# Tuning a minibinder against a DUF1249 domain

The surface this binder covers on its target, a DUF1249 domain-containing protein, combines β-strands that offer backbone hydrogen bonds with largely hydrophobic patches on neighboring helices and loops. No assay stands behind what follows: every structure and every effect on binding is a model's prediction.

Target sequence: MLLPDPSLPLPYPRVKEDPDDSRMRTRLRAITETHTASLIGALRDLQTEGLVPFVDVRIRQAPLTPTFKLYLFNAVEALHGMYEIIERPLELGDGEVVAALDVLGLGATLTHHVKDPAGAGAPGTVFVEGMQQWFDSVWNHLAQ

Starting binder, 72 residues: NDLKDFLNKLRVKSYKTESKGGITKQKITLKSGDQENTLEFLAPDDSKGKLKIQAAFVSPIEFFYDLFKKLQ

This is the structural model for those sequences.
Amino acid sequence: MLLPDPSLPLPYPRVKEDPDDSRMRTRLRAITETHTASLIGALRDLQTEGLVPFVDVRIRQAPLTPTFKLYLFNAVEALHGMYEIIERPLELGDGEVVAALDVLGLGATLTHHVKDPAGAGAPGTVFVEGMQQWFDSVWNHLAQ
Amino acid sequence: NDLKDFLNKLRVKSYKTESKGGITKQKITLKSGDQENTLEFLAPDDSKGKLKIQAAFVSPIEFFYDLFKKLQ
């Protein structure tokens, strides 16, 4: 899994009225750590419950602003969707509620793309192969 | 959709690999409350039943919800 590096000055999430407010970065870091731990735990429970013989989870952080979400399945399928920037109220760790610029995550429309084994130039094949190359380039060269 | 309620009720019921006509499919059945969905993934040349998922810029909390909705 590729995540944005929370130590970077990302353009979102941010406090609308004070973009340099570090409290938003601190909030993002805490939320990401909590949800990442929950995801890893849920995936490892599949192995513990005997549903699958093995689970391997790898997470890297990249110095990129997230503008889309992407899933690649077995290098032959993809789900992709652009993020919409929205304004929403957020509670900071000190209990203050601020107007923030953020992305609409669950509301993002995902499009499904599948490689065509018979058509190297087919739109689905071009998309999946292109996004696979992009993912590998970030994973290997930028992500930690 | 209430994401927290969905995740609290989420269970994996089964995981199976099916090969027919040179096409291998991996099937995962997920259940959340009364909702159930079977996801199918293509697995070319994968006789070992491995499922590889590479996700970018997805919030970890959204991961299972996005998968559950893949074939709506």
């Amino acid at each position: 899994m590729l995540l944005p590096d929370p130590s970077l000055p990302l353009p979102y999430p941010r406090v609308k009225e004070d973009p340099d407010d570090s409290r938003m970065r601190t909030r993002l870091r805490a939320i990401t750590e909590t949800h990442t731990a929950s995801l890893i735990g849920a995936l490892r429970d599949l192995q513990t419950e005997g549903l699958v013989p093995f689970v391997d989870v790898r997470i890297r952080q990249a110095p990129l602003t997230p503008t889309f979400k992407l899933y690649l399945f077995n290098a032959v399928e993809a789900l992709h969707g652009m993020y919409e920037i929205i304004e929403r109220p957020l509670e900071l760790g000190d209990g203050e509620v601020v107007a923030a610029l953020d992305v609409l995550g669950l509301g993002a429309t995902l499009t499904h793309h599948v490689k065509d084994p018979a058509g190297a130039g087919a739109p689905g094949t071009v998309f999946v192969e292109g996004m696979q190359q992009w993912f590998d380039s970030v994973w290997n060269h930028l992500a930690q | 959709n209430d994401l927290k309620d969905f995740l609290n009720k989420l269970r994996v019921k089964s995981y199976k690999t099916e090969s027919k006509g040179g096409i291998t499919k991996q099937k995962i059945t997920l259940k959340s409350g009364d909702q159930e969905n079977t996801l199918e993934f293509l697995a070319p040349d994968d006789s070992k039943g491995k499922l590889k998922i590479q996700a970018a810029f997805v919030s970890p909390i959204e991961f299972f919800y996005d998968l559950f909705k893949k074939l709506q």

In the starting design, the binder's fourth strand pairs with the target backbone at L2, L70 and L72, while its second helix lies across target H35, L39, Y71 and L106. Target residues are always labeled as such; all others belong to the binder. Each step mutates the running best, initially the starting design, and is compared with it.

## Step 1: S47→Y + Q54→K

Loop residue S47 has no steady target contact. Q54, on the fourth strand, rests against target L72 and F135 and hydrogen-bonds to target Q132. For this variant, binding probably stays about the same.

Y47 reaches target N74, and K54 trades the side-chain hydrogen bond for a salt bridge to target D136. The new contacts bring no evident gain, and neither mutation is kept.

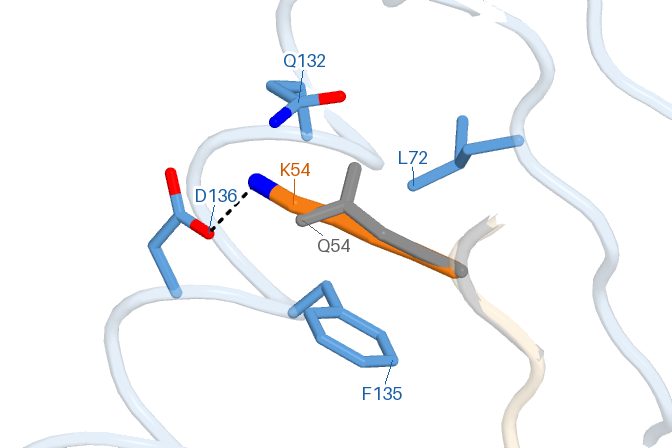
Q54→K, with the old side chain gray, the new one orange, and target L72, Q132, F135 and D136 blue. Only one of the repeated predictions is pictured each time, with dashes for its possible hydrogen bonds; only those that persist from model to model count as bonds in the text.

## Step 2: L42→N + V58→F

L42, on the third strand, touches target E77, and its backbone hydrogen-bonds to target N74 and E77. Loop residue V58 meets target Y71. With both mutations, the binder is predicted to hold about as firmly.

N42 adds a hydrogen bond to target E77, and F58 extends to target M1 and L39. However, P60 and F63 each lose some packing, which may offset the gains. The starting design stays.

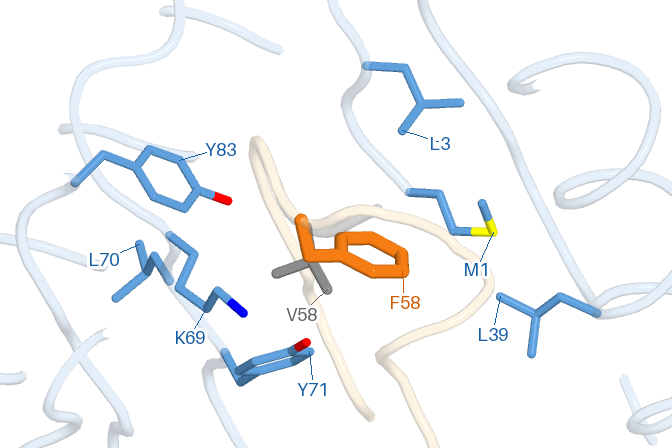
V58→F among target residues including M1, L39 and Y71.

## Step 3: L42→I + A55→S

L42 lies against target E77, and A55, on the fourth strand, against target M1 and Y71. The pair likely leaves complex formation essentially unaffected.

I42 picks up target V76, while S55 lets go of target M1. Both retain their backbone hydrogen bonds, which may explain the tolerance. Neither is carried forward.

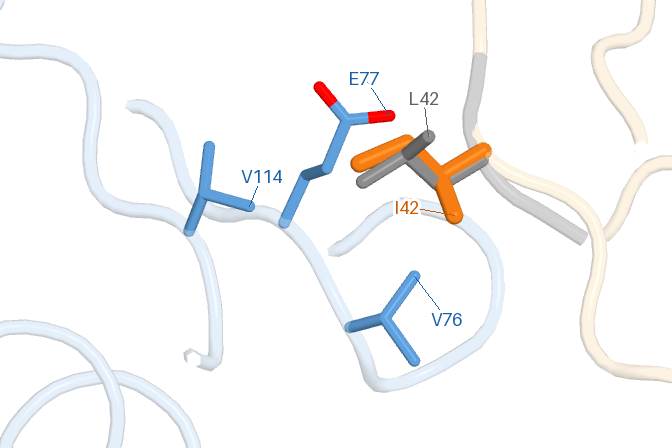
L42→I beside target V76, E77 and V114.

## Step 4: Q54→K + L71→P

Q54 contacts target L72, Q132 and F135, while L71, near the binder's C-terminus, only grazes target H112. Given these mutations, the model expects improved binding.

K54 again pairs with target D136, and P71 settles against target L79 and H112. The lysine brought no gain in step 1, which hints at a role for the rigid proline, but neither is tested alone. Both enter the running best.

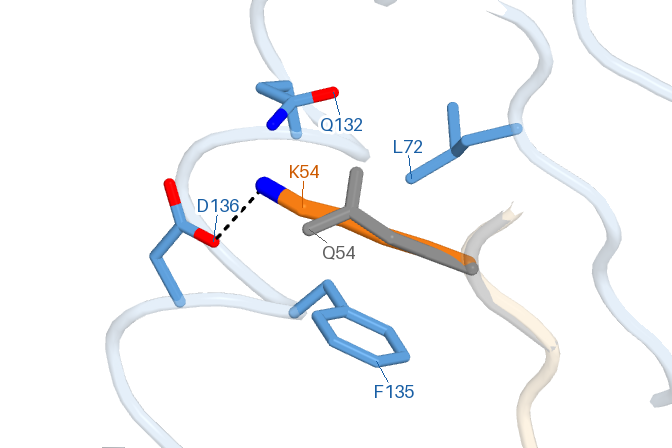
Q54→K beside target L72, Q132, F135 and D136.

## Step 5: A56→V + I61→Q

A56, on the fourth strand, faces target L2, W134 and F135. I61, early in the second helix, leans on target H35. The predicted verdict is an equivalent binder.

V56 adds packing with target L70, and Q61 hydrogen-bonds to target H35. There seems to be room for a slightly larger side chain at 56 and a polar one at 61. The running best is unchanged.

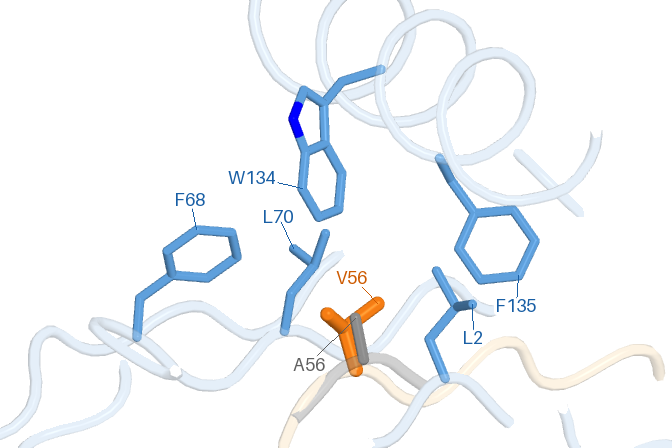
A56→V among target L2, F68, L70, W134 and F135.

## Step 6: K52→F + S59→D

These loop residues flank the fourth strand: K52 holds target N74 through its backbone, and S59 brushes target H35. For this variant, binding probably improves.

F52 keeps the same backbone bonds, while D59 packs against target H35 and hydrogen-bonds to it. Aspartate also suits the start of a helix, so D59 offers a plausible explanation, though its effect is not isolated. Both mutations are carried forward.

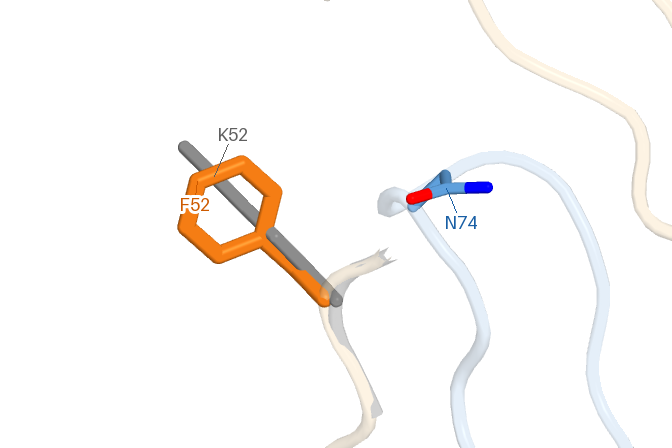
K52→F next to target N74.

## Step 7: E62→Y + P71→V

E62, in the second helix, forms a salt bridge with target K69 and covers target G105 and L106. P71 touches target H112. With these mutations, the modeled binder holds the target less firmly.

Y62 keeps the packing but loses the salt bridge, and V71 makes no lasting contact. Either loss, or their combination, could be responsible. The pair is dropped.

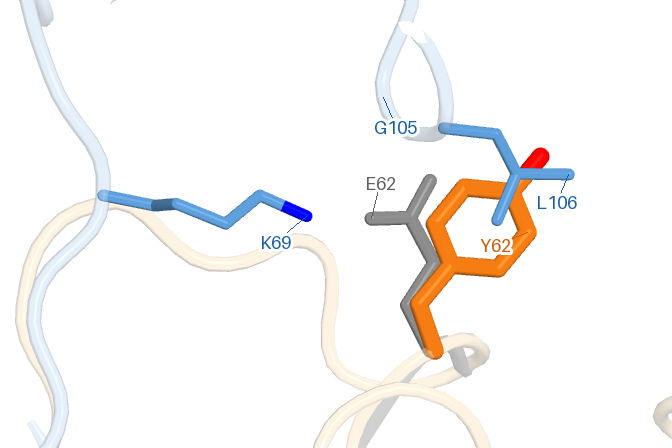
E62→Y near target K69, G105 and L106.

## Step 8: F41→E + A43→Y

F41, on the third strand, packs against target F73, and loop residue A43 against target N74. This pair likely disfavors complex formation by a wide margin.

Y43 still meets target N74, but E41 gives up the aromatic contact and puts a negative charge near target E77. Neighboring L42 also loses its backbone bonds to the target, suggesting that repulsion displaces the strand. Neither mutation is kept.

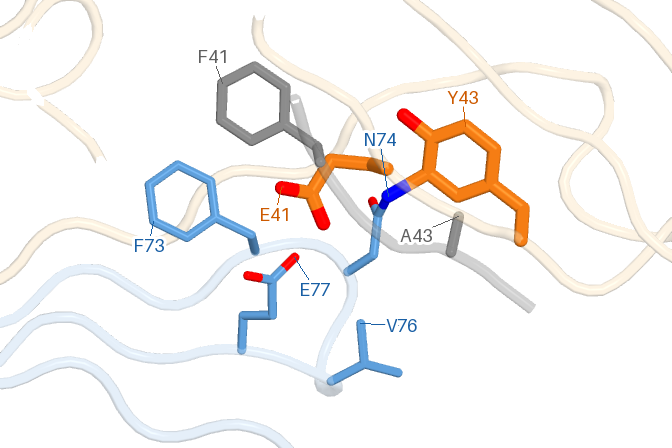
F41→E + A43→Y with target F73, N74, V76 and E77.

## Step 9: V12→L + F64→H

V12, on the first strand, touches target L46 and L51. F64, in the second helix, sits on target L39 and L43. Given this pair, the model expects diminished binding.

L12 preserves its contacts, whereas H64 only skims the target helix. A smaller, more polar ring probably suits this leucine-rich patch poorly, although L12 may share the cost. The running best stays.

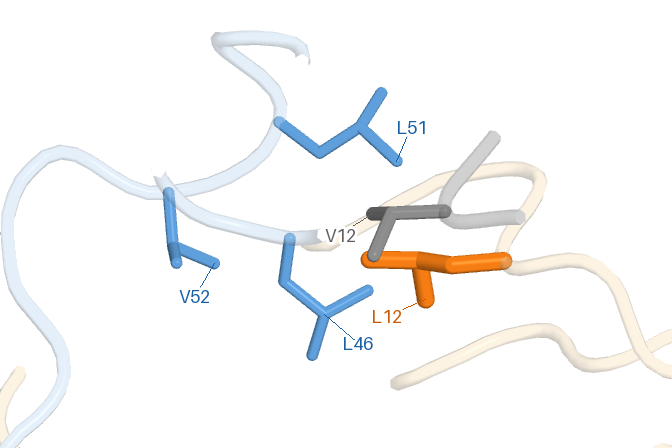
V12→L beside target L46, L51 and V52.

## Step 10: I61→S + F63→I

In the second helix, I61 contacts target H35, and F63 contacts target L39 and Y71. The computed verdict is a comparable binder.

S61 hydrogen-bonds to target H35. I63 retains both partners and adds target M1, suggesting that a sizable aliphatic side chain can stand in for the ring. Neither mutation is adopted.

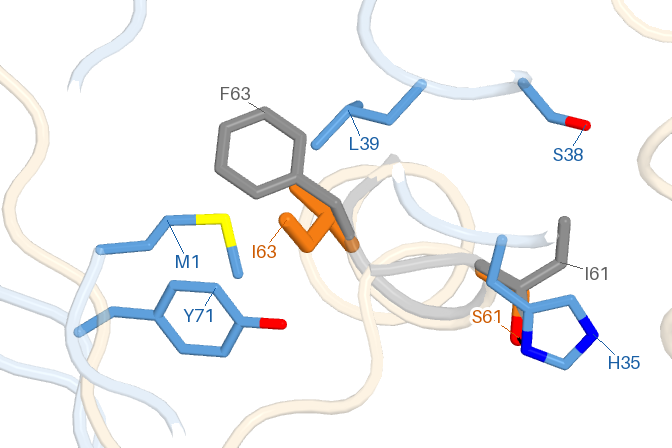
I61→S + F63→I with target M1, H35, S38, L39 and Y71.

## Step 11: L7→M + F57→Y + F63→T

L7, in the first helix, meets target S38 and A42. Loop residue F57 nestles among target L3, L64, P66, F68 and W134, and F63 spans target L39 and Y71. For this variant, binding probably deteriorates.

Y57 keeps its contacts and adds target P4, but M7 loosens, and both T63 and L67 lose target Y71. Thinner hydrophobic packing is a likely cause, with no single mutation isolated. All three are dropped.

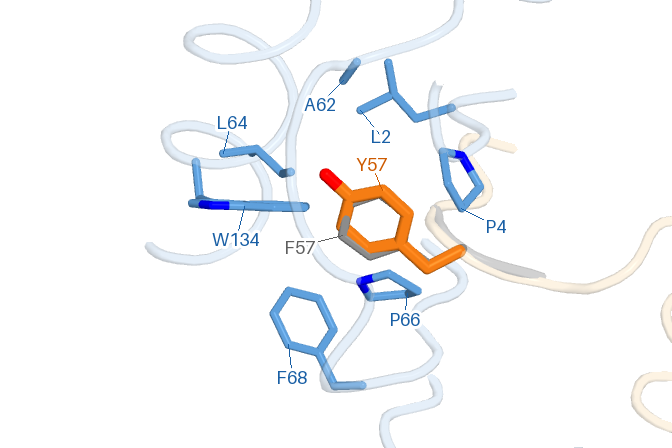
F57→Y among target residues including P4, L64, P66, F68 and W134.

## Step 12: F57→I + P71→Q

F57 occupies the pocket around target L64, P66, F68 and W134, and P71 rests on target H112. With both replaced, the binder is expected to hold about as firmly.

I57 loses target L3 and W134 but gains target P4 and keeps its backbone bonds, which may suffice. Q71 finds no steady partner, so the proline's contact appears dispensable here. The running best is unchanged.

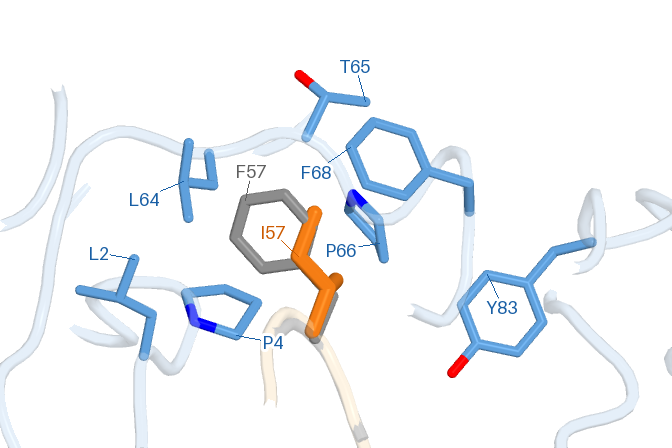
F57→I among target residues including P4, L64, P66 and F68.

## Step 13: I53→L + I61→L

I53, on the fourth strand, packs against target F73, and I61 against target H35. The two leucines likely disfavor complex formation.

Both keep the same partners, so the contacts do not explain the loss. Position 61 has tolerated larger chemical changes, which points tentatively to 53, where β-branched isoleucine may support the strand better. Neither is kept.

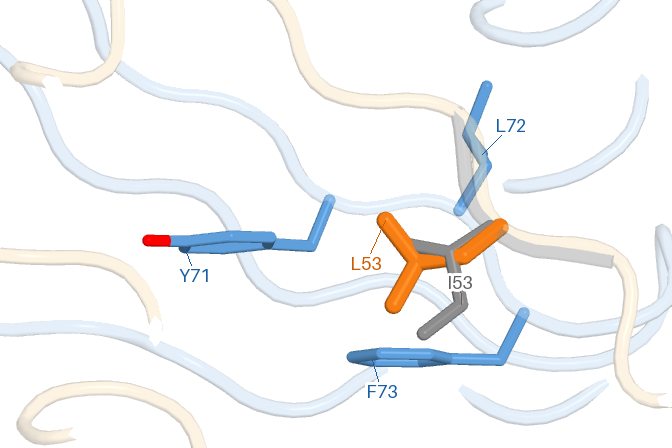
I53→L beside target Y71, L72 and F73.

## Step 14: F41→M + K54→I

F41 touches target F73, while K54 lies on target L72, Q132 and F135 and pairs with target D136. Given these mutations, the model expects essentially unaltered binding.

M41 still covers target F73. I54 loses the salt bridge but retains its backbone bond and its packing against target L72 and F135. Hydrophobic contact seems adequate at both sites. The running best stays.

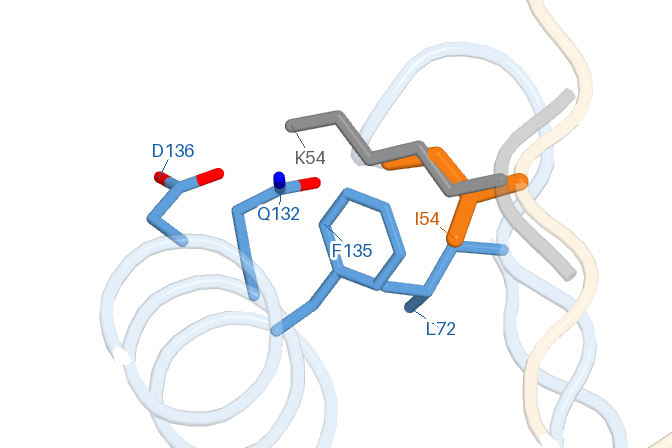
K54→I beside target L72, Q132, F135 and D136.

## Step 15: S47→Y + I61→Y + E62→Y

S47 has no steady partner, I61 touches target H35, and E62 engages target K69, G105 and L106. The predicted verdict is an improved binder.

Y47 makes no lasting contact, Y61 lies on target H35, and Y62 covers target G105 and L106 without the salt bridge. Broader rings may fit these surfaces better, but the contacts offer no clear explanation. Y62 also appeared in step 7, so a mutation cannot be judged from one combination. All three join the running best.

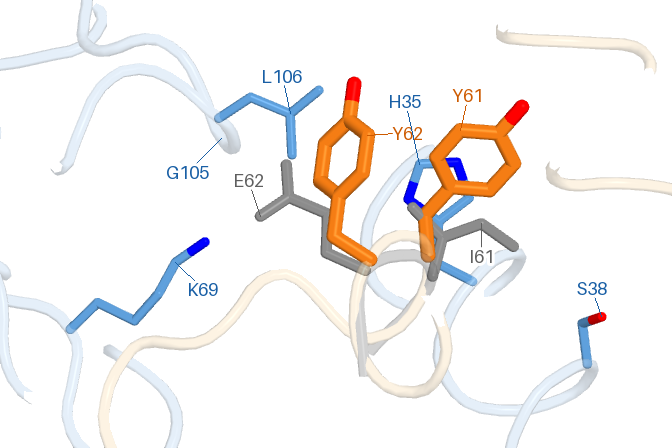
I61→Y + E62→Y with target H35, S38, K69, G105 and L106.

## Step 16: F41→Y + L42→A + L67→A

F41 and the second helix's L67 both press on target F73, and L42 touches target E77. For this variant, binding probably deteriorates sharply.

Y41 keeps its contact, but A42 retains only backbone bonds, A67 falls short of the target, and K70 also loses target F73. Removing two leucines plausibly leaves this region underpacked, though the new hydroxyl could contribute. None is retained.

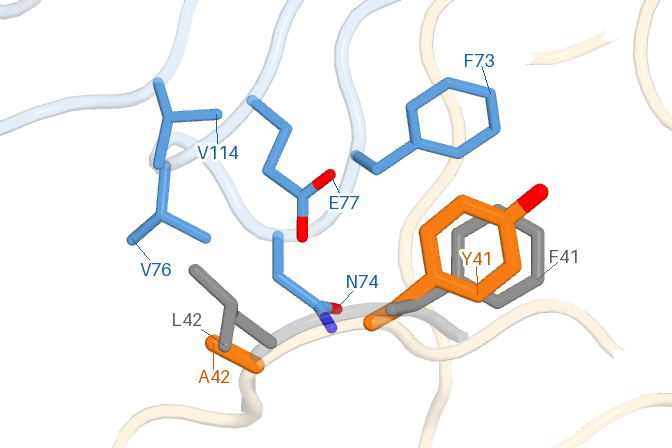
F41→Y + L42→A with target F73, N74, V76, E77 and V114.

## Step 17: I53→M + D59→E

I53 meets target F73, and D59 hydrogen-bonds to target H35. With these mutations, the binder is predicted to hold less firmly.

M53 still reaches target F73, but E59 loses the hydrogen bond and merely grazes target Y83. The longer acid may fit poorly, and methionine, like leucine, lacks β-branching. Either could matter, and both are dropped.

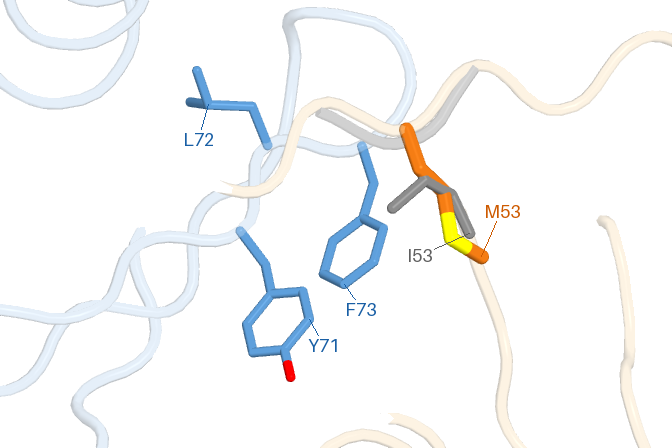
I53→M beside target Y71, L72 and F73.

## The resulting design

The overall best comes from step 15 and carries S47→Y + K52→F + Q54→K + S59→D + I61→Y + E62→Y + L71→P. It is predicted to be a far better binder than the starting design, with a confidently modeled interface.

Final sequence: NDLKDFLNKLRVKSYKTESKGGITKQKITLKSGDQENTLEFLAPDDYKGKLFIKAAFVDPYYFFYDLFKKPQ

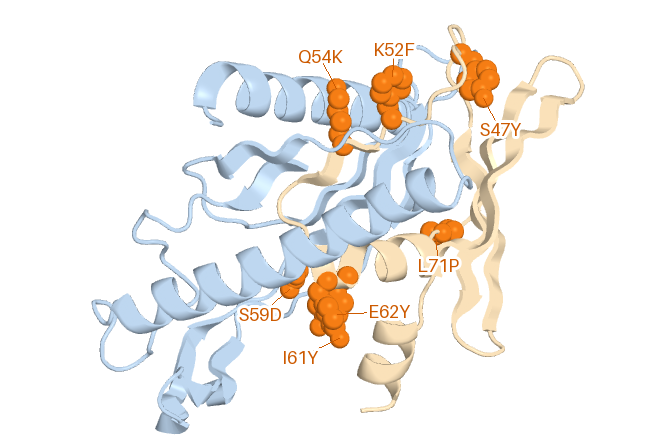
The final complex, with the target pale blue, the binder pale orange and the side chains that differ from the start as orange spheres.

## What this target wants from a binder

The predictions favor backbone pairing from binder positions 52 and 54–57 to target L2, L70, L72 and N74, surrounded by hydrophobic packing. Around target F73, they favor phenylalanine or methionine at 41, isoleucine at 53 and leucine at 67. Around target L39, they favor phenylalanine or isoleucine at 63 and phenylalanine at 64. A small hydrophobic residue suits 56, and a larger one suits 57.

Toward the edges, the favored design places aspartate at 59 and tyrosine at 61 against target H35, and tyrosine at 62 against target L106, although these gains all came in combinations. Position 61 accepts varied chemistry, and salt bridges from 54 and 62 appear optional.

The predictions argue against an acid at 41 beside target E77, against smaller or more polar residues that give up packing at 63, 64 and 67, and against assuming that a conservative swap at 53 or 59 is harmless.